Engineer: The target is a flagellar basal body-associated FliL family protein from Pseudomonadaceae, and the binder is a 69-residue minibinder.

Target: MAISAGLPAQAATDTPGTSPYVDLKPAFIGTIGPGPRLQYLKVDVALRASDNAAVSRIEYHNPLIRNTLVTLFARQTPDALAGLEGKEQLRSEALQAVQQVLEEEEGQPLVTDLLFNNLITQ

Starting design: NEYKEMDKVVKLYDNGKISDDEFVSKMKELKRKASTKSIRLLSDVFINAIKGGDYELYESAKGYLKRRQ

Folding the sequences together gives this model.
Amino acid sequence: MAISAGLPAQAATDTPGTSPYVDLKPAFIGTIGPGPRLQYLKVDVALRASDNAAVSRIEYHNPLIRNTLVTLFARQTPDALAGLEGKEQLRSEALQAVQQVLEEEEGQPLVTDLLFNNLITQ
Amino acid sequence: NEYKEMDKVVKLYDNGKISDDEFVSKMKELKRKASTKSIRLLSDVFINAIKGGDYELYESAKGYLKRRQ
């Protein structure tokens, strides 16, 4: 199973009183299986940057981040993503994977949280 | 450096000197020899982009490669 990666992430907005987020656009779209039927997976991901300065560093490494997430999502199965616990496990693994990429490239994680703004299986 | 070696492979491919399969093979060799995780990760981006026919990822990876040189 493969999930295609797309365009670079959008810059976080500079809204007072909120943590900066980096939206990973476009959404991650692919199929998951095996099983009696293949299912589509669509995931909208946002990264919570540790501060405004981290935003540009996260965007700089976008191709590595996207490919890491594409690879992780491609390993999922419909059974693994059933229910809230499976989705939370995937979110946690995605966060850790992104943090590891940025730790290698920048010497620190730069991302404090990863959010699924949308996660659809059909 | 390894980024420059990778760029040579990209230029051969862009100039039509090597096929998709040759590109993937050369990137796999770069990955195998990689001295850093950064080079392994970028090699995988290129491999996945070509295997998946993902033109936008390929172009994004090229831009990244130029910035890292």

How does the binder sit?

Analyst: The complexes are all models, so every binding outcome is a prediction rather than a measurement. The binder's third and fourth helices lie against a helical patch of the target. From the third, Leu41, Leu42 and Val45 meet target Leu64, Asn48 hydrogen-bonds to target Asn67, and Lys37 and Ser38 reach target Glu104 and Glu105. From the fourth, Tyr64, Arg67 and Arg68 gather around target Tyr60. Binder Asp54, Glu56 and Leu57 touch the target's N-terminal stretch at Ala5 and Leu7.

Engineer: What does E56P do as a first step?

Analyst: Computed binding goes up. Binder Glu56 rests against target Leu7, while proline has no lasting contact. Proline often suits the first turn of a helix, so the benefit may come from shaping the fourth helix. This becomes the parent sequence, against which changes are judged until something betters it.

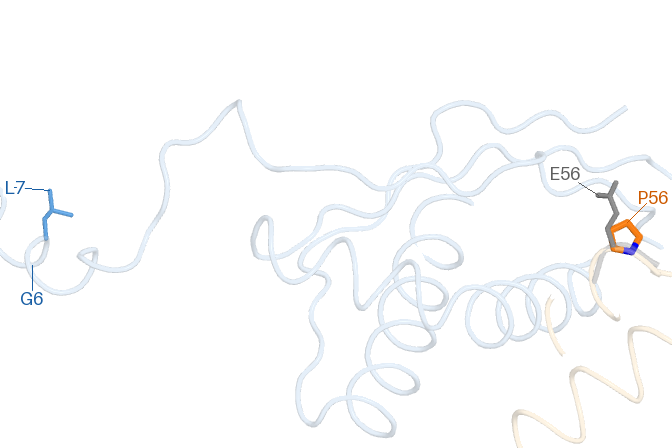
E56P near target Gly6 and Leu7, with the old side chain gray, the new one orange and target residues blue. Here and below, any dashes link polar atoms that lie close in one sampled model; the text goes by what most predictions agree on, which may be fewer bonds.

Engineer: And L57E, next door?

Analyst: That lowers computed binding. In the parent sequence, binder Leu57 lies against target Pro63, whereas glutamate only grazes target Asn67. Losing a nonpolar partner for the proline ring is the likely cost.

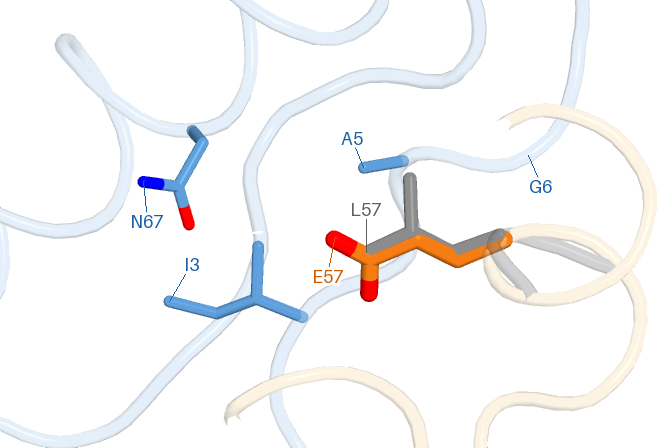
L57E with target Ala5, Gly6 and Asn67, the old binder overlaid on the new pose.

Engineer: What about R67I?

Analyst: Computed binding falls sharply. Binder Arg67, in the fourth helix, leans on target Tyr60 and hydrogen-bonds to its backbone. Isoleucine's side chain cannot donate that bond, and the variant has no reliable modeled placement.

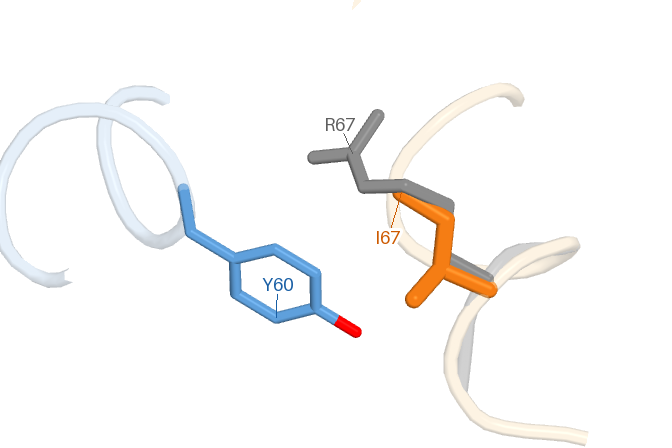
R67I beside target Tyr60, the variant overlaid on the earlier design's pose.

Engineer: How does R67S compare?

Analyst: Computed binding goes down, though less steeply. Serine still touches target Tyr60 and hydrogen-bonds to it, but the bond to its backbone is gone. Arginine's reach and donor groups seem to suit this spot better, so it stays.

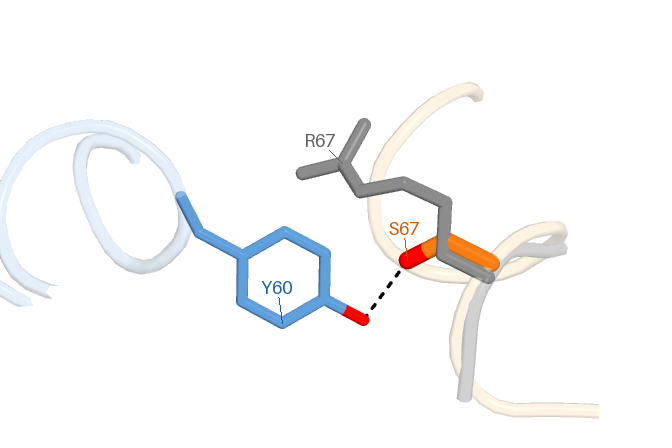
R67S beside target Tyr60.

Engineer: What happens with L41R, in the third helix?

Analyst: This step raises computed binding. Binder Leu41 sits against target Leu64 and Val101. Arginine keeps both contacts and adds packing and a salt bridge with target Glu104, which binder Lys37 now pairs with too. Its hydrocarbon stem probably stands in for leucine while its charged tip reaches the acid. L41R joins the parent sequence.

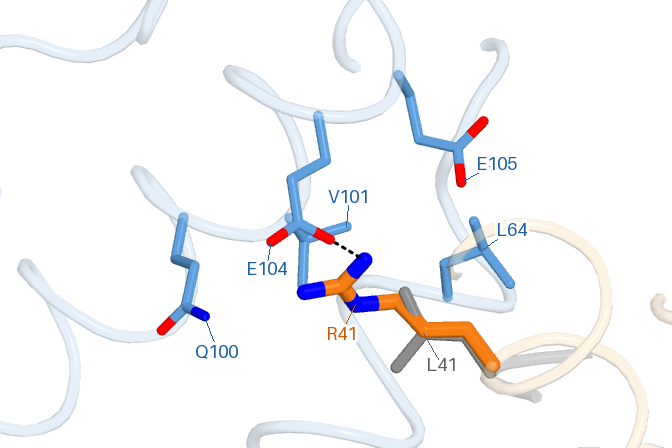
L41R among target Leu64, Val101, Glu104 and Glu105.

Engineer: And S60N, in the fourth helix?

Analyst: Down goes computed binding. Binder Ser60 just brushes target Pro63, and asparagine does little more, brushing Asn62 as well. Meanwhile binder Arg41 loses its packing on target Glu104, so the larger side chain may nudge the binder out of position.

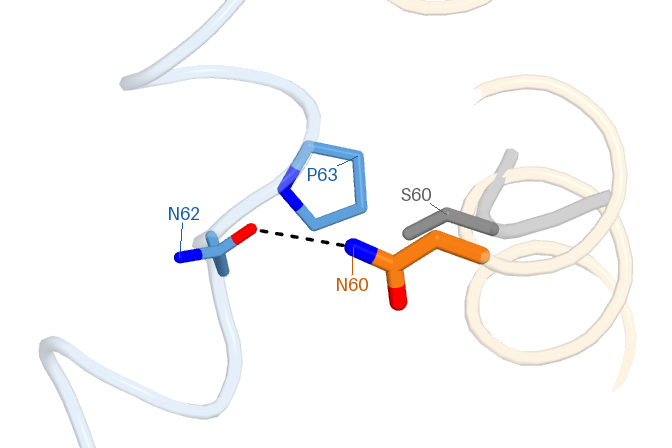
S60N near target Asn62 and Pro63.

Engineer: What comes of V45E+A61M?

Analyst: A large drop in computed binding, with no dependable pose. Binder Val45 normally nestles against target Leu64 and Asn67, and binder Ala61 skims target Pro63. A charge beside leucine could be costly, and methionine could crowd the proline, but this step cannot separate the two.

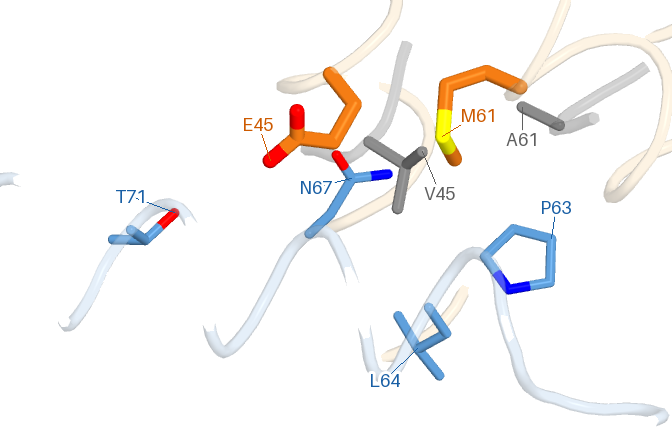
V45E+A61M with target Pro63, Leu64, Asn67 and Thr71.

Engineer: How about Y64R+R67Q?

Analyst: Computed binding goes far down, and the model cannot settle on a complex. Binder Tyr64 spans target Tyr60, His61, Pro63 and Leu64 and hydrogen-bonds to His61. The pair removes that broad aromatic surface along with the arginine that holds the backbone of target Tyr60. Either loss could matter.

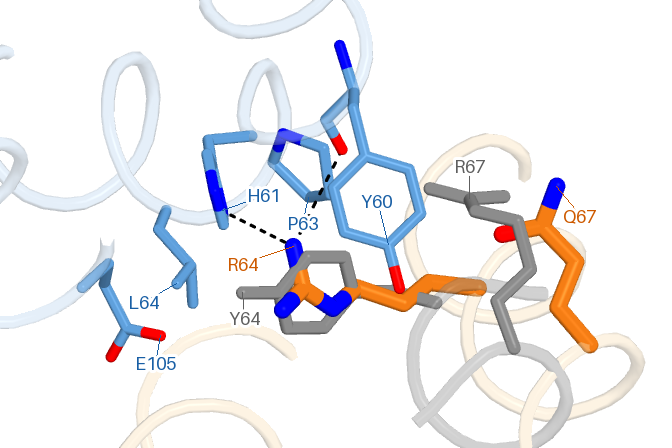
Y64R+R67Q with target Tyr60, His61, Pro63 and Leu64.

Engineer: And K37R+V45S?

Analyst: Computed binding drops heavily here too, leaving the placement uncertain. Binder Lys37 forms a salt bridge with target Glu104, and arginine retains the charge for it. Serine gives up the nonpolar bulk that binder Val45 sets against target Leu64. That makes V45S the likelier suspect, though it is not isolated.

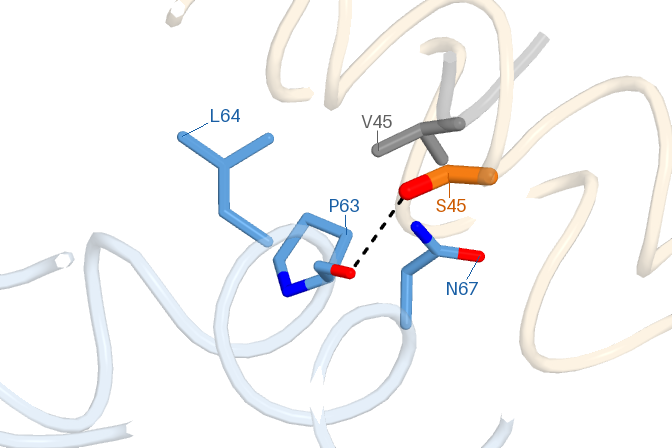
V45S with target Pro63, Leu64 and Asn67.

Engineer: What does S43A+A49S do?

Analyst: Computed binding goes up, and both changes enter the parent sequence. These third-helix positions have no persistent contact with the target before or after, so contacts don't explain the gain. An effect on the binder's own helix packing is possible, and neither change can be credited alone.

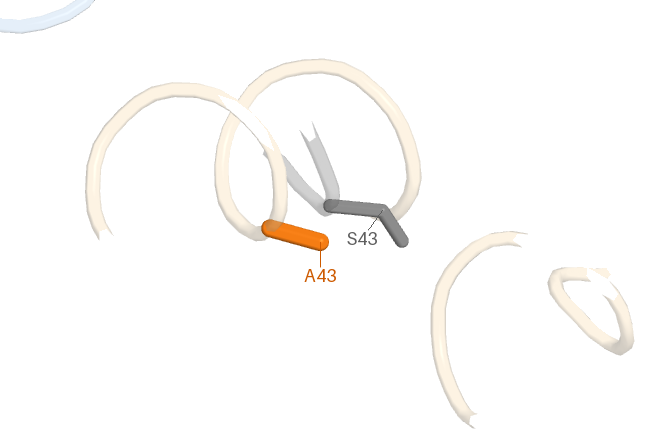
S43A on the binder, with no target residue near enough to be drawn.

Engineer: Back at binder position 57, what about L57I?

Analyst: It sends computed binding down steeply. Isoleucine loses leucine's contact with target Pro63 and finds no stable replacement, and binder Arg41 stops packing against target Glu104. Isoleucine is just as greasy but branches nearer the backbone, so shape appears to matter here.

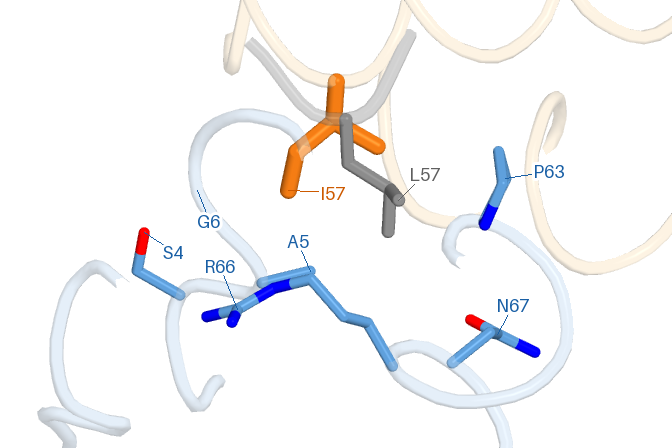
L57I with target Ala5, Pro63, Arg66 and Asn67.

Engineer: And L57K?

Analyst: Computed binding declines. Lysine trades the Pro63 contact for a hydrogen bond to target Asn67, and binder Leu42 settles against target Leu64. But binder Val45 leaves target Pro63 and Leu64, and binder Arg41 loses its salt bridge. All three replacements for Leu57 give up its packing on Pro63, which suggests that this contact helps seat the binder.

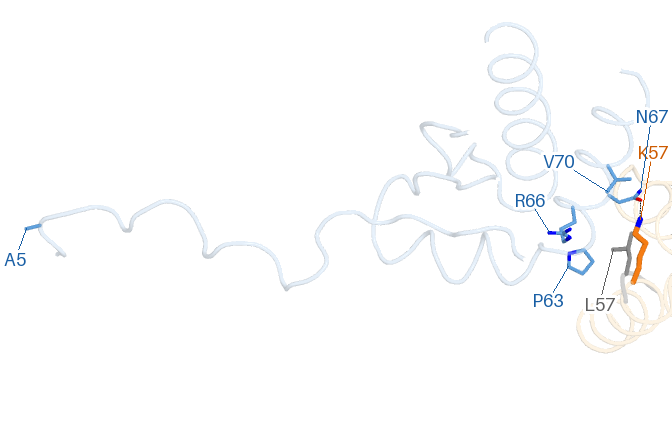
L57K with target Pro63, Arg66, Asn67 and Val70.

Engineer: Where does R41E+R67L land?

Analyst: Computed binding goes down a long way, with no trustworthy pose. Glutamate at binder position 41 would face target Glu104 with a like charge, replacing a salt bridge. Leucine at binder position 67 cannot reproduce arginine's bond to the backbone of target Tyr60. Both are plausible causes.

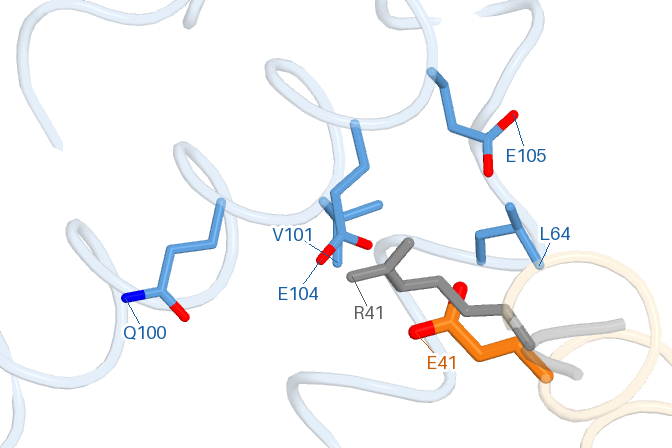
R41E with target Leu64, Val101, Glu104 and Glu105.

Engineer: What about V45A on its own?

Analyst: The fall in computed binding is large. Binder Val45 covers target Pro63, Leu64 and Asn67, while alanine reaches only Asn67. Binder Leu42 picks up contact with Leu64, but binder Arg41 loses its packing on target Glu104. This single change suggests that valine's two methyl groups fill a central nonpolar space.

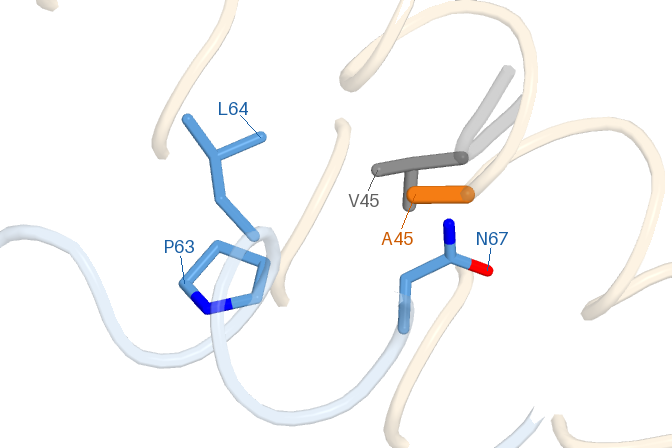
V45A with target Pro63, Leu64 and Asn67.

Engineer: And D44Y+R67W?

Analyst: Computed binding plunges, and no convincing arrangement emerges. Binder Asp44 only grazes target Asn67, while binder Arg67 holds target Tyr60. Two bulky rings may be hard to accommodate. The blame cannot be divided, although the result agrees with the losses from replacing Arg67 alone.

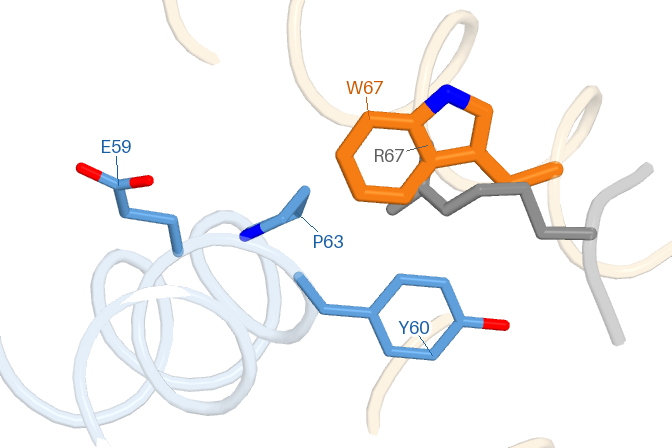
R67W with target Glu59, Tyr60 and Pro63.

Engineer: What does N48S give?

Analyst: Computed binding holds about level, so the parent sequence keeps Asn48. That third-helix residue both touches and hydrogen-bonds to target Asn67. Serine loses the packing but preserves a hydrogen bond, and binder Asp44 gains a backbone-mediated bond with the same target residue. A smaller polar group seems sufficient.

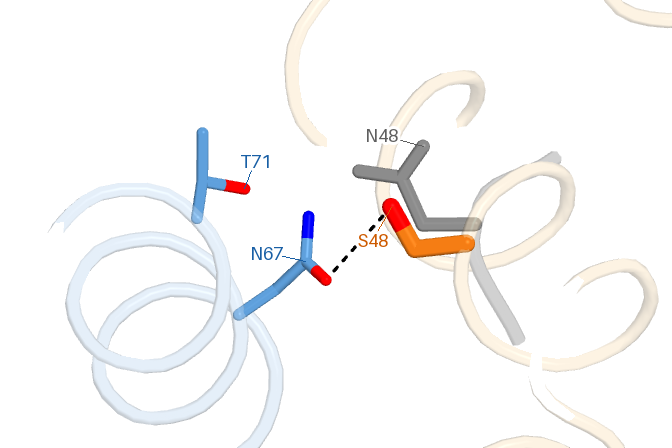
N48S with target Asn67 and Thr71.

Engineer: How does D54W fare, in the loop between the two helices?

Analyst: Computed binding goes down. Binder Asp54 has no lasting target contact in the parent sequence, and tryptophan adds one with target Val70. The new contact apparently fails to repay the loss of aspartate, which may support the loop.

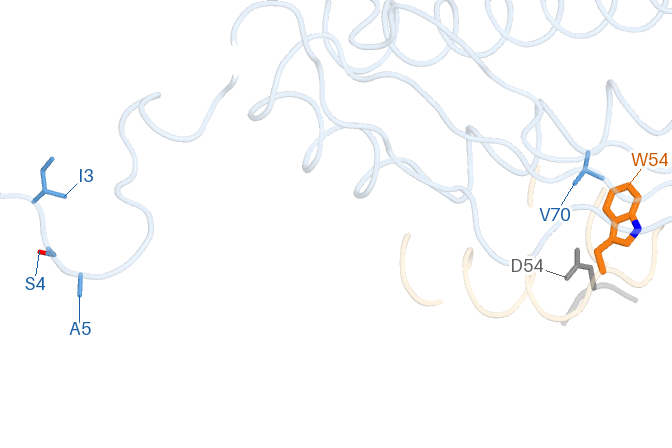
D54W with target Ile3, Ser4, Ala5 and Val70.

Engineer: And D54E?

Analyst: Computed binding sinks much further. Neither acid holds on to the target, so contacts offer no explanation. Aspartate just before a helix often caps it by accepting backbone hydrogen bonds, a job that both glutamate and tryptophan do poorly. That could account for the two losses, though not their different sizes.

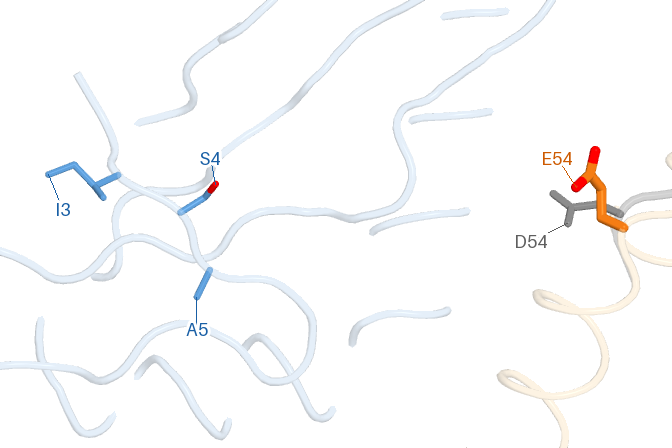
D54E near target Ile3, Ser4 and Ala5.

Engineer: What about L42K?

Analyst: There is a steep fall in computed binding, and the pose becomes unreliable. Binder Leu42, in the third helix, only lightly touches target Leu64. Lysine may put a charge too near that nonpolar surface, or disturb the binder's own packing.

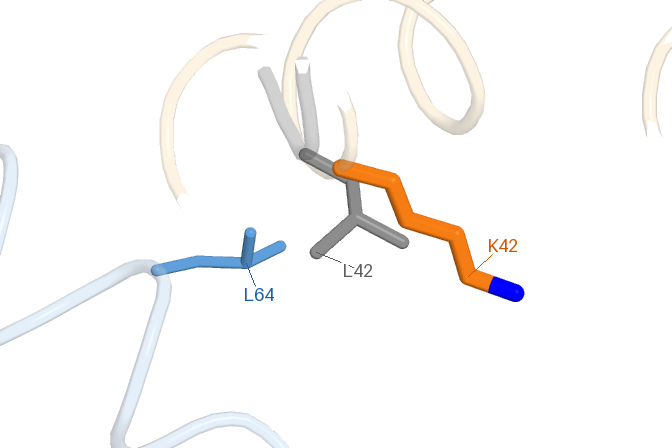
L42K beside target Leu64, the variant overlaid on the earlier design's pose.

Engineer: Which design comes out best overall?

Analyst: The one carrying L41R+S43A+A49S+E56P. Its computed binding is far above that of the starting design, and its interface is modeled with confidence.

Final design: NEYKEMDKVVKLYDNGKISDDEFVSKMKELKRKASTKSIRRLADVFINSIKGGDYPLYESAKGYLKRRQ

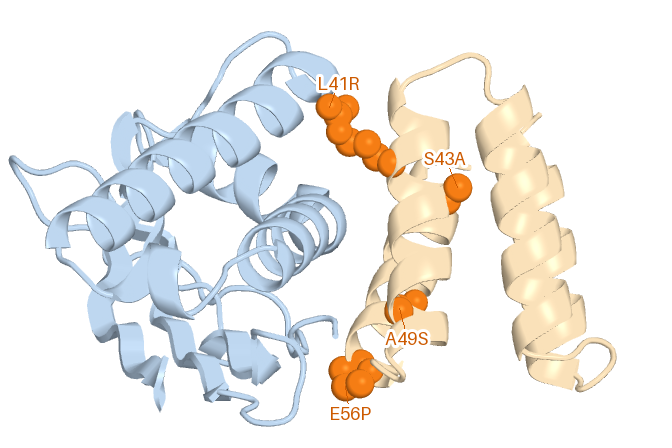
The final complex, with the target pale blue, the binder pale orange and side chains that differ from the start as orange spheres.

Engineer: So what does this target want from a binder?

Analyst: The predictions favor nonpolar cover for target Pro63 and Leu64, supplied by binder Val45, Leu57 and the ring of Tyr64, though that tyrosine is never changed alone. Around this center, they favor arginine at binder position 41 to reach over target Leu64 and Val101 to Glu104, and arginine at 67 to hold the backbone of target Tyr60. Binder Lys37, Ser38 and Arg68 add polar links to target Glu104 and Glu105, while either asparagine or serine at 48 serves target Asn67.

Away from direct contact, they favor binder Asp54, Pro56 and the pair Ala43 and Ser49. They disfavor shrinking binder Val45, swapping Leu57 even for isoleucine, replacing Arg67, putting a charge at 42 or 57, and enlarging Ser60 to asparagine. An added contact does not appear to help when it costs the central packing or the binder's own shape.